# Minibinder mutations against the Streptomyces tail terminator

The target is the tail terminator from Streptomyces.

Target sequence: MSFLPDVVDGLARLLDEQDIGTYRPDGLYAEGETAITDTVMPEAPDRAIVLTAYPVQESATLTDTVLAVQVRTRAGPDPREAAALDDDVFAVLQSLGPRTFGSARVSLIYRFSAASLGTDANGRHERTSNYRVRAHRPHPRLE

Starting binder: SLREIFRRMFATFTEEQLENFLRTYLNNAREAAIAAGEDGDDEDAVLAQLEPDMRENVQVAQEMLREMRAQ

Modelled complex:
Amino acid sequence: MSFLPDVVDGLARLLDEQDIGTYRPDGLYAEGETAITDTVMPEAPDRAIVLTAYPVQESATLTDTVLAVQVRTRAGPDPREAAALDDDVFAVLQSLGPRTFGSARVSLIYRFSAASLGTDANGRHERTSNYRVRAHRPHPRLE
Amino acid sequence: SLREIFRRMFATFTEEQLENFLRTYLNNAREAAIAAGEDGDDEDAVLAQLEPDMRENVQVAQEMLREMRAQ
Repeated sequence: MSFLPDVVDGLARLLDEQDIGTYRPDGLYAEGETAITDTVMPEAPDRAIVLTAYPVQESATLTDTVLAVQVRTRAGPDPREAAALDDDVFAVLQSLGPRTFGSARVSLIYRFSAASLGTDANGRHERTSNYRVRAHRPHPRLE
Repeated sequence: SLREIFRRMFATFTEEQLENFLRTYLNNAREAAIAAGEDGDDEDAVLAQLEPDMRENVQVAQEMLREMRAQ
């Protein structure tokens, strides 16, 4: 099942398209970029948006699913920078209308929680925001 | 499993980041428990205010924080 990876890849590409960050799933990030990654918080650059998806509810048919996506944002020593990055992600993701990301048809995304994490070991501020994602796999041959 | 995903998620958190995460979610849950007429010092009643996935998330964070402090 590639459902969760397709959702993460689709959201990461959308954020890149909206100029919130740069998504390089097969490459390296430059020091001046805002890195968008799946699961792995990179050592560099300082500015990062990390997406981690997990299932919340799965139907017996695997066609209707509720997912969660944690968005962890990091920036520099000024806490307002991580907050602004988190807000930029929210502006793109909150109440996003129906979209297809590979094998997944996403119908609704909304944030249900958020927290300030303070700083990492290098004094860079982080936040986490959690989104519910309602999605299904379109019926392949008859739809 | 969810527990494995959550342990991986928290693996790069510092002790302070785990504390900040837990403070936020447990305080919000405690306030919700008190508003519902529960004892805010009853951890089970507090955790019950969280949706099942967030309850697991918080519990994994608590376990990892305890492990860090025990070392």

All structures and binding outcomes here are computed, not measured.

## Arg8Gln and Asp53Gln

Binder Arg8 grazes target Thr39, while Asp53, in helix 4, hydrogen-bonds to target Tyr54, rests against Val56 and forms a salt bridge with Arg132. With glutamine at both positions, predicted affinity decreases. Gln8 sits against Thr39 and Gln53 bonds to the Val56 backbone, but the Tyr54 and Arg132 links disappear. Losing the negative charge may contribute.

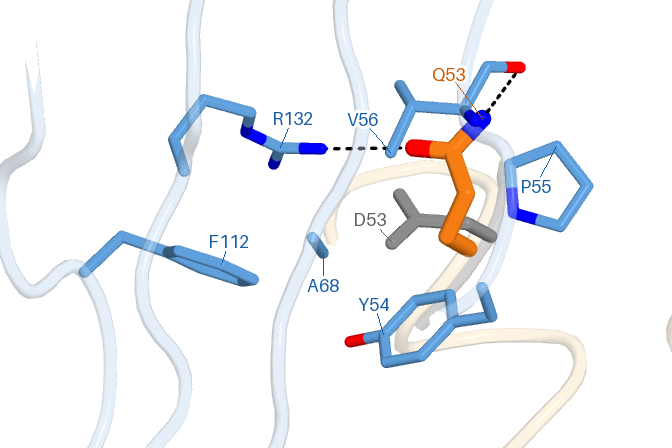
Asp53Gln near target Tyr54, Val56 and Arg132, with the old side chain gray, the new one orange and target residues blue. In every panel, a dashed line is a polar contact in that particular model; the text follows the consensus of the predictions, so the two can differ.

## Met9Phe and Met54Phe

Binder Met9, in helix 1, lies across target Thr52, Tyr54 and Gln70, and Met54 touches target Phe112. Making both phenylalanine is predicted to be harmful. Phe54 keeps its partner and binder Tyr25 gains target Ala114, but Phe9 loses Tyr54. Rigid rings may fit less well than flexible methionines.

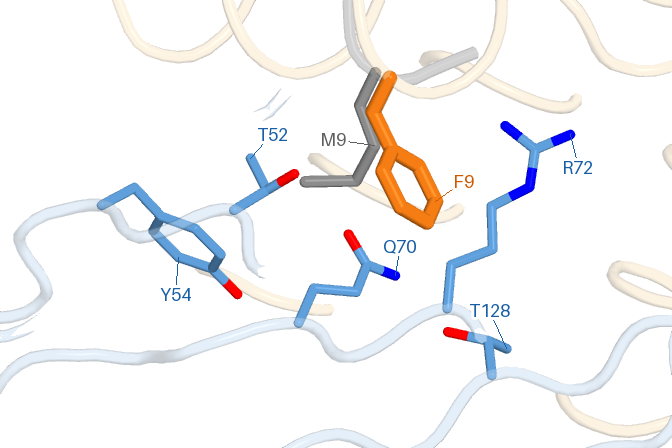
Met9Phe among target Thr52, Tyr54 and Gln70.

## Thr12Val and Phe13Tyr

In the binder's loop after helix 1, Thr12 hydrogen-bonds to target Arg72, and Phe13 leans on Arg72 and Leu117. Predicted affinity is much lower for this mutant, which has no reliable placement on the target. Valine lacks threonine's hydroxyl, so losing that bond is a plausible cause.

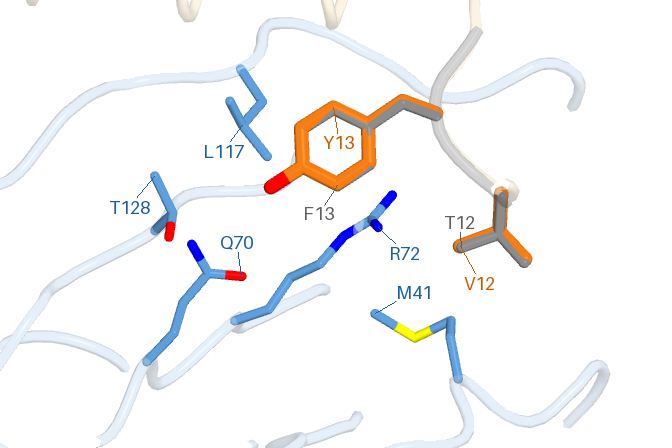
Thr12Val and Phe13Tyr near target Arg72 and Leu117.

## Phe13Tyr and Met68Lys

The same mutation beside target Arg72 and Leu117 now accompanies one at binder Met68, which has no lasting target contact. Predicted affinity increases, making this the working design. Tyr13 retains both partners and hydrogen-bonds to target Gln70, though binder Met9 loses target Tyr54. Lys68 makes no regular contact, so tyrosine is the likelier contributor. Its tolerance here also points to Thr12Val as the previous mutant's problem.

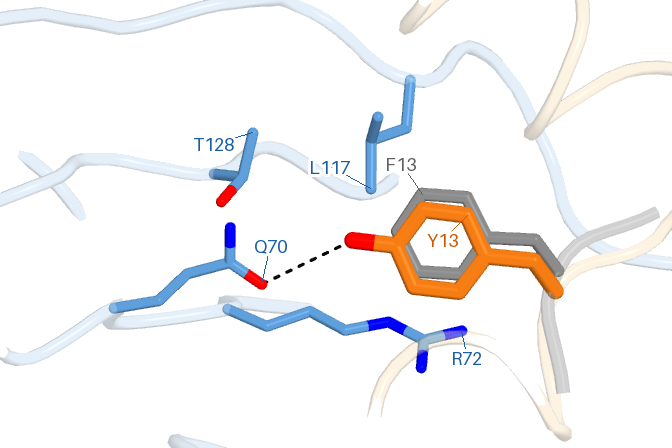
Phe13Tyr beside target Gln70, Arg72 and Leu117.

## Met9Trp and Thr24Phe

Binder Met9 now touches target Thr52 and Gln70, while Thr24, in helix 2, meets target Ala115. Predicted affinity decreases sharply. Trp9 additionally reaches target Arg72 and Phe24 reaches Ala114, but binder Tyr13 loses its bond to Gln70. The bulky rings may crowd the interface despite touching more of it.

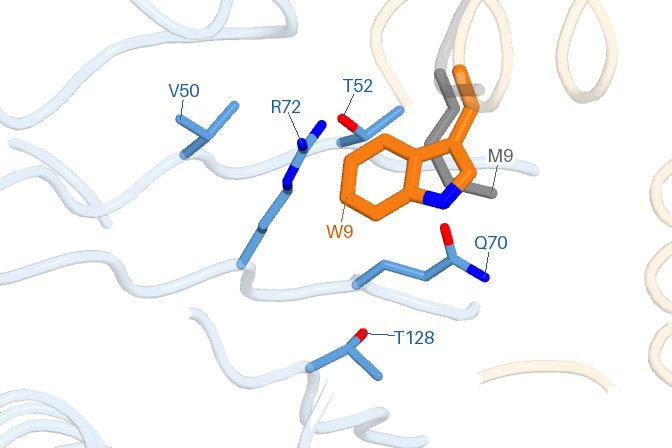
Met9Trp near target Thr52, Gln70 and Arg72.

## Asn20Thr and Asp53Ile

Binder Asn20, in helix 2, rests on target Leu117 and hydrogen-bonds to its backbone; Asp53 engages target Tyr54, Val56 and Arg132. This pair is predicted to be very harmful, and the model cannot place the binder with confidence. Threonine may be too short for the backbone bond, and isoleucine cannot form a salt bridge.

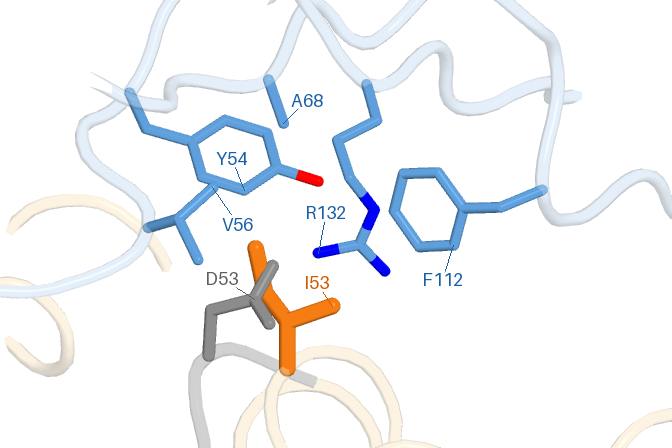
Asp53Ile near target Tyr54, Val56 and Arg132.

## Asn20Tyr and Asp53Gly

These mutations replace the same binder residues, the partners of target Leu117 and of Tyr54, Val56 and Arg132. The mutant is far inferior by the score. Tyr20 lies on target Leu117 and Gly118 without the backbone bond, while Gly53 only brushes Tyr54 and Pro55. Binder Ile5, Phe21 and Tyr25 also shed contacts, suggesting that the lost polar links help seat the whole binder.

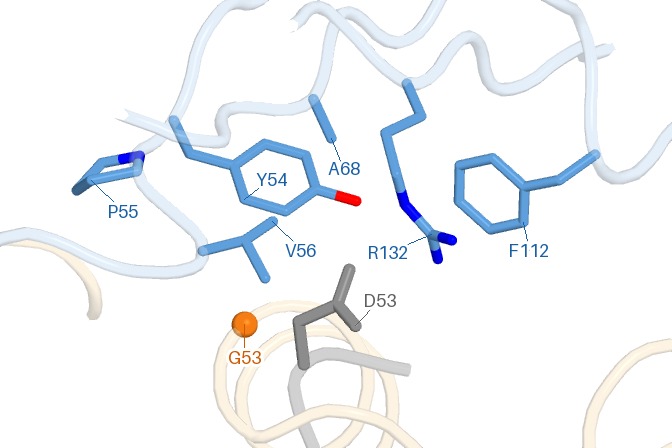
Asp53Gly near target Tyr54, Pro55 and Arg132.

## Leu2His and Tyr25Met

Leu2, near the binder's N-terminus, touches target Tyr54. Binder Tyr25 hydrogen-bonds to target Ser113 and Asn130 and rests on Ala115. Predicted affinity is higher, so this becomes the working design. His2 keeps Tyr54 and adds a bond to the target's Pro55 backbone, and binder Met9 regains Tyr54. These gains may outweigh the losses: Met25 merely skims Ser113, and binder Tyr13 no longer bonds to target Gln70. Neither mutation is tested alone.

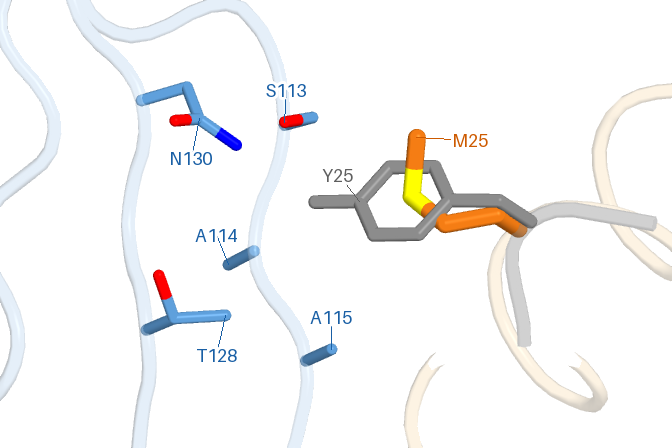
Tyr25Met near target Ser113, Ala115 and Asn130.

## Gln17Met and Asn20Asp

Binder Gln17, in helix 2, lies along target Leu117, Thr119 and Asp120 and hydrogen-bonds to Glu126, while Asn20 bonds to the Leu117 backbone. Predicted affinity decreases greatly, and no dependable complex emerges. Both mutations remove an amide that can donate hydrogen bonds, and aspartate brings negative charge toward an acidic patch; either could matter.

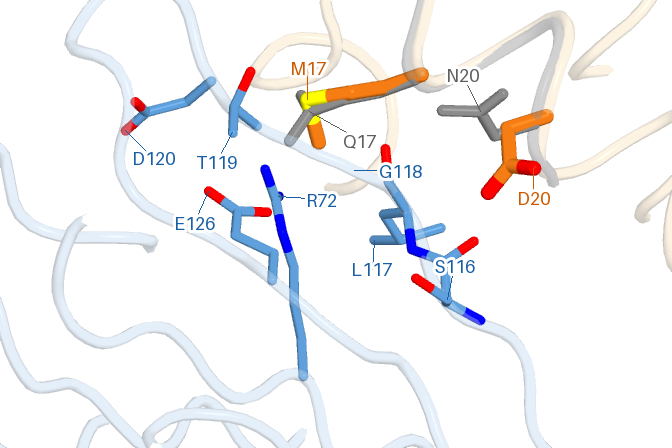
Gln17Met and Asn20Asp laid onto the earlier design's pose, near target Leu117, Asp120 and Glu126.

## Met9Tyr

This single mutation replaces the binder methionine spanning target Thr52, Tyr54 and Gln70. It is predicted to be very harmful, leaving the binding mode uncertain. Together with the phenylalanine and tryptophan mutants, it suggests that this site accommodates aromatic rings poorly.

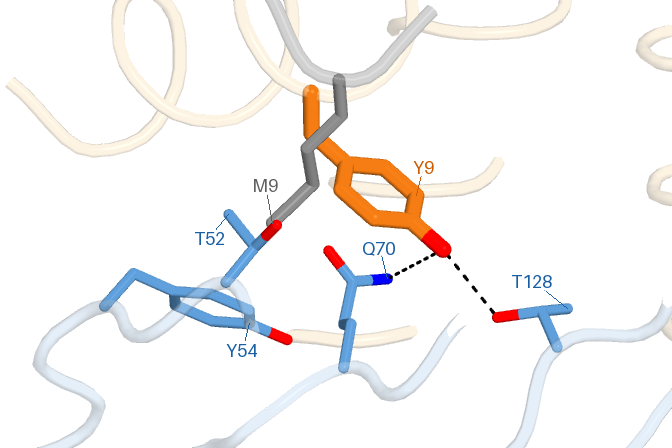
Met9Tyr among target Thr52, Tyr54 and Gln70.

## Gln49His and Glu51Pro

Binder Gln49, in helix 3, has no persistent target contact, whereas Glu51, in the following loop, forms a salt bridge with target Arg132. Predicted affinity is much lower. His49 likewise finds no partner, and Pro51 hardly reaches Arg132. Proline removes the charge and constrains the backbone, making it the likelier cause.

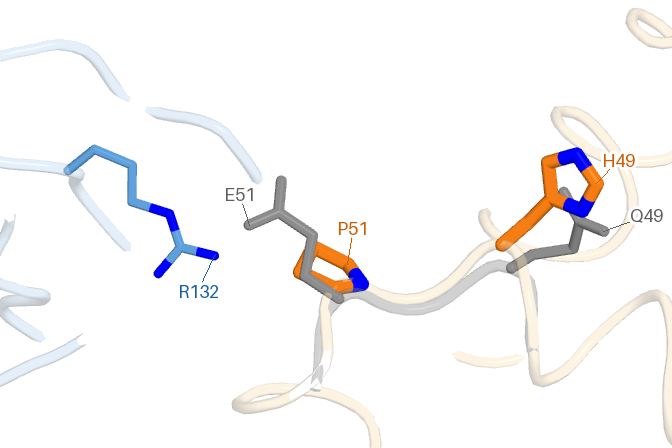
Glu51Pro and Gln49His, with target Arg132.

## His2Phe and Thr24Val

Binder His2 touches target Tyr54 and bonds to the Pro55 backbone, while Thr24 meets target Ala115. The mutant is inferior by the score. Both new side chains preserve the packing, but Phe2 cannot make the hydrogen bond, and binder Met9 loses Tyr54. This fits a useful polar role for His2, although Val24 may share responsibility.

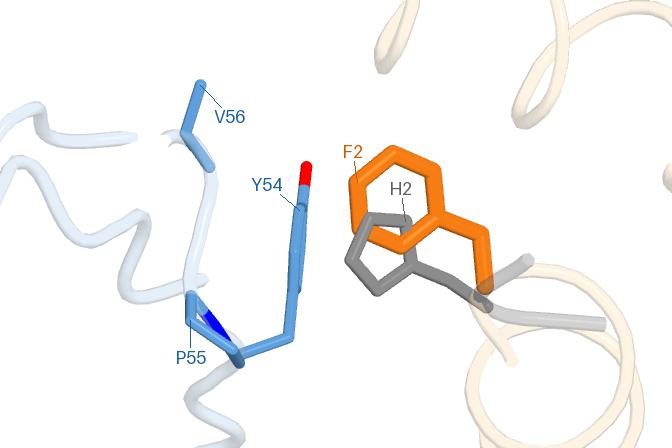
His2Phe beside target Tyr54, Pro55 and Val56.

## Arg8His

In the working design, binder Arg8 on helix 1 rests against target Thr39. With histidine there, predicted affinity increases, and the mutation is carried forward. His8 touches the same threonine, so the contacts do not explain the gain.

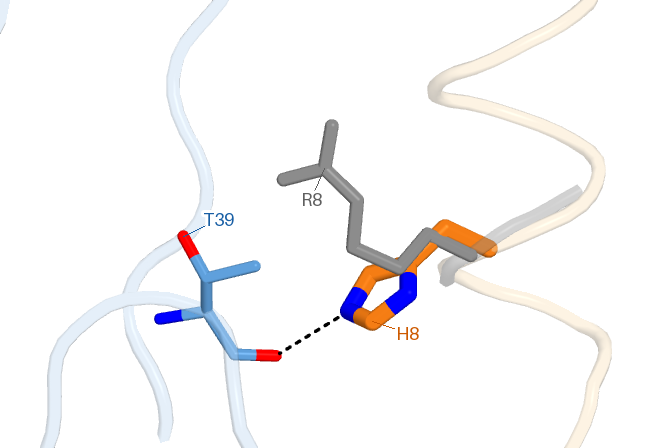
Arg8His beside target Thr39.

## His8Arg and Met9Ile

Binder His8 touches target Thr39, and Met9 spans Thr52, Tyr54 and Gln70. Predicted affinity decreases steeply. Arg8 has no stable contact and Ile9 misses Tyr54. Binder Ile5 loses target Thr52, and Thr14 and Gln17 lose Asp120, although Tyr13 recovers its bond to Gln70. Undoing the histidine gain probably contributes, and branched isoleucine may fit worse than methionine.

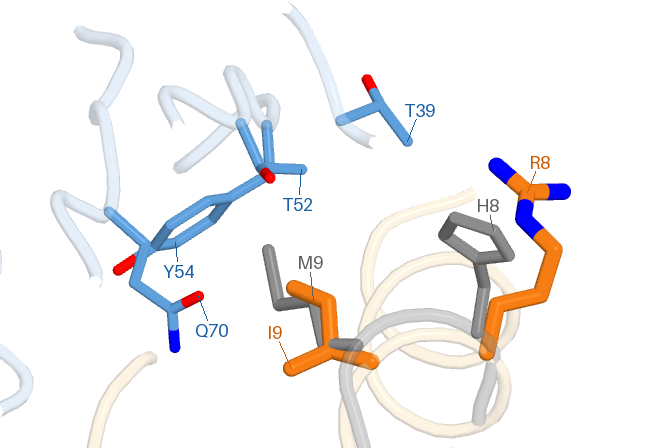
His8Arg and Met9Ile near target Thr39, Thr52, Tyr54 and Gln70.

## Gln17Arg and Phe21Leu

Binder Gln17 hydrogen-bonds to target Glu126 and now also the Thr119 backbone, while Phe21 covers target Leu117 and Thr128. The mutant is far inferior by the score and has no convincing docked arrangement. Arginine may be too long to reproduce glutamine's bonds, and leucine offers less packing surface than phenylalanine.

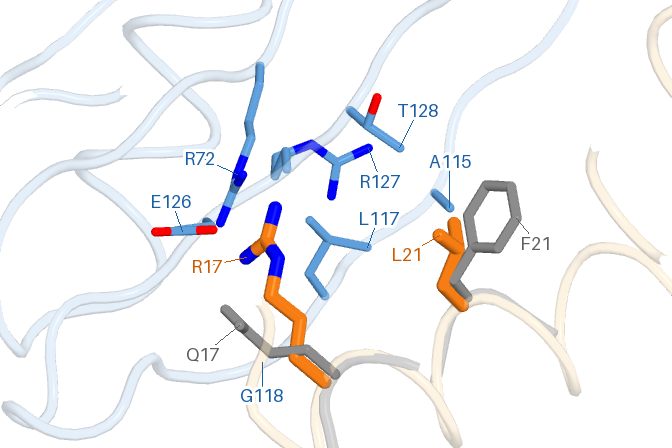
Gln17Arg and Phe21Leu laid onto the earlier design's pose, near target Leu117, Glu126 and Thr128.

## Ile5Met and Glu51Asp

Binder Ile5, in helix 1, sits against target Thr52 and Tyr54, and Glu51 pairs with target Arg132. Predicted affinity is lower. Asp51 preserves the salt bridge, but Met5 loses Thr52, while binder His8 and Met9 lose target Thr39 and Tyr54, respectively. Poorer seating of helix 1 is a plausible explanation.

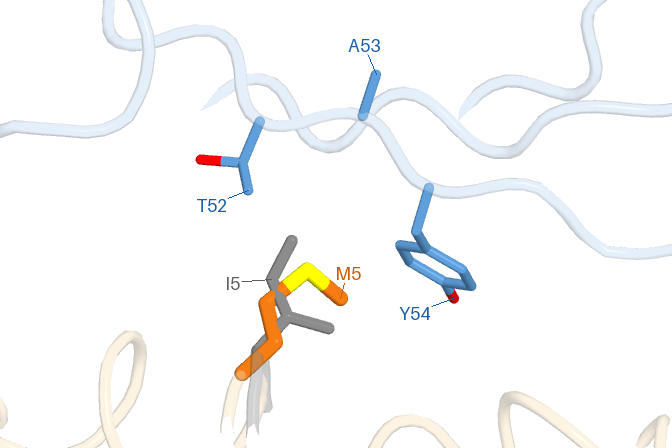
Ile5Met near target Thr52, Ala53 and Tyr54.

## What the target wants from a binder

The best design carries Leu2His, Arg8His, Phe13Tyr, Tyr25Met and Met68Lys. Its modelled interface is confident, and its predicted affinity is much higher than the starting binder's.

Final binder: SHREIFRHMFATYTEEQLENFLRTMLNNAREAAIAAGEDGDDEDAVLAQLEPDMRENVQVAQEMLREKRAQ

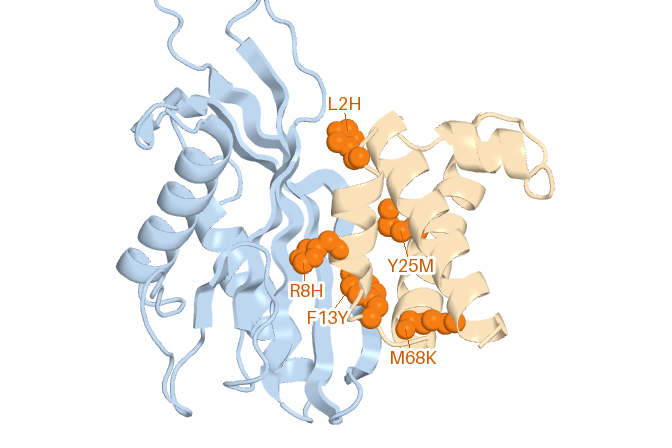
The final complex, with the target pale blue, the binder pale orange and side chains that differ from the start as orange spheres.

Around target Thr52 and Tyr54, the predictions favor hydrophobic packing from binder Ile5, Phe6 and a flexible, unbranched Met9. Histidines suit the edges, with binder His2 bonding to the target's Pro55 backbone and His8 meeting Thr39. Against target Leu117, they favor aromatic binder residues at 13 and 21.

The preferred polar contacts are binder Thr12's hydroxyl to target Arg72, the amides of Gln17 and Asn20 to target Glu126 and the nearby backbone, and acids at binder positions 51 and 53 facing target Arg132. The hydrogen bonds of binder Tyr13 and Tyr25 appear dispensable.

The predictions argue against aromatic rings at binder position 9, enlarging Thr24, and removing those amides or acids. Most of this evidence comes from paired mutations; only the gain from Arg8His and the penalty from Met9Tyr are isolated.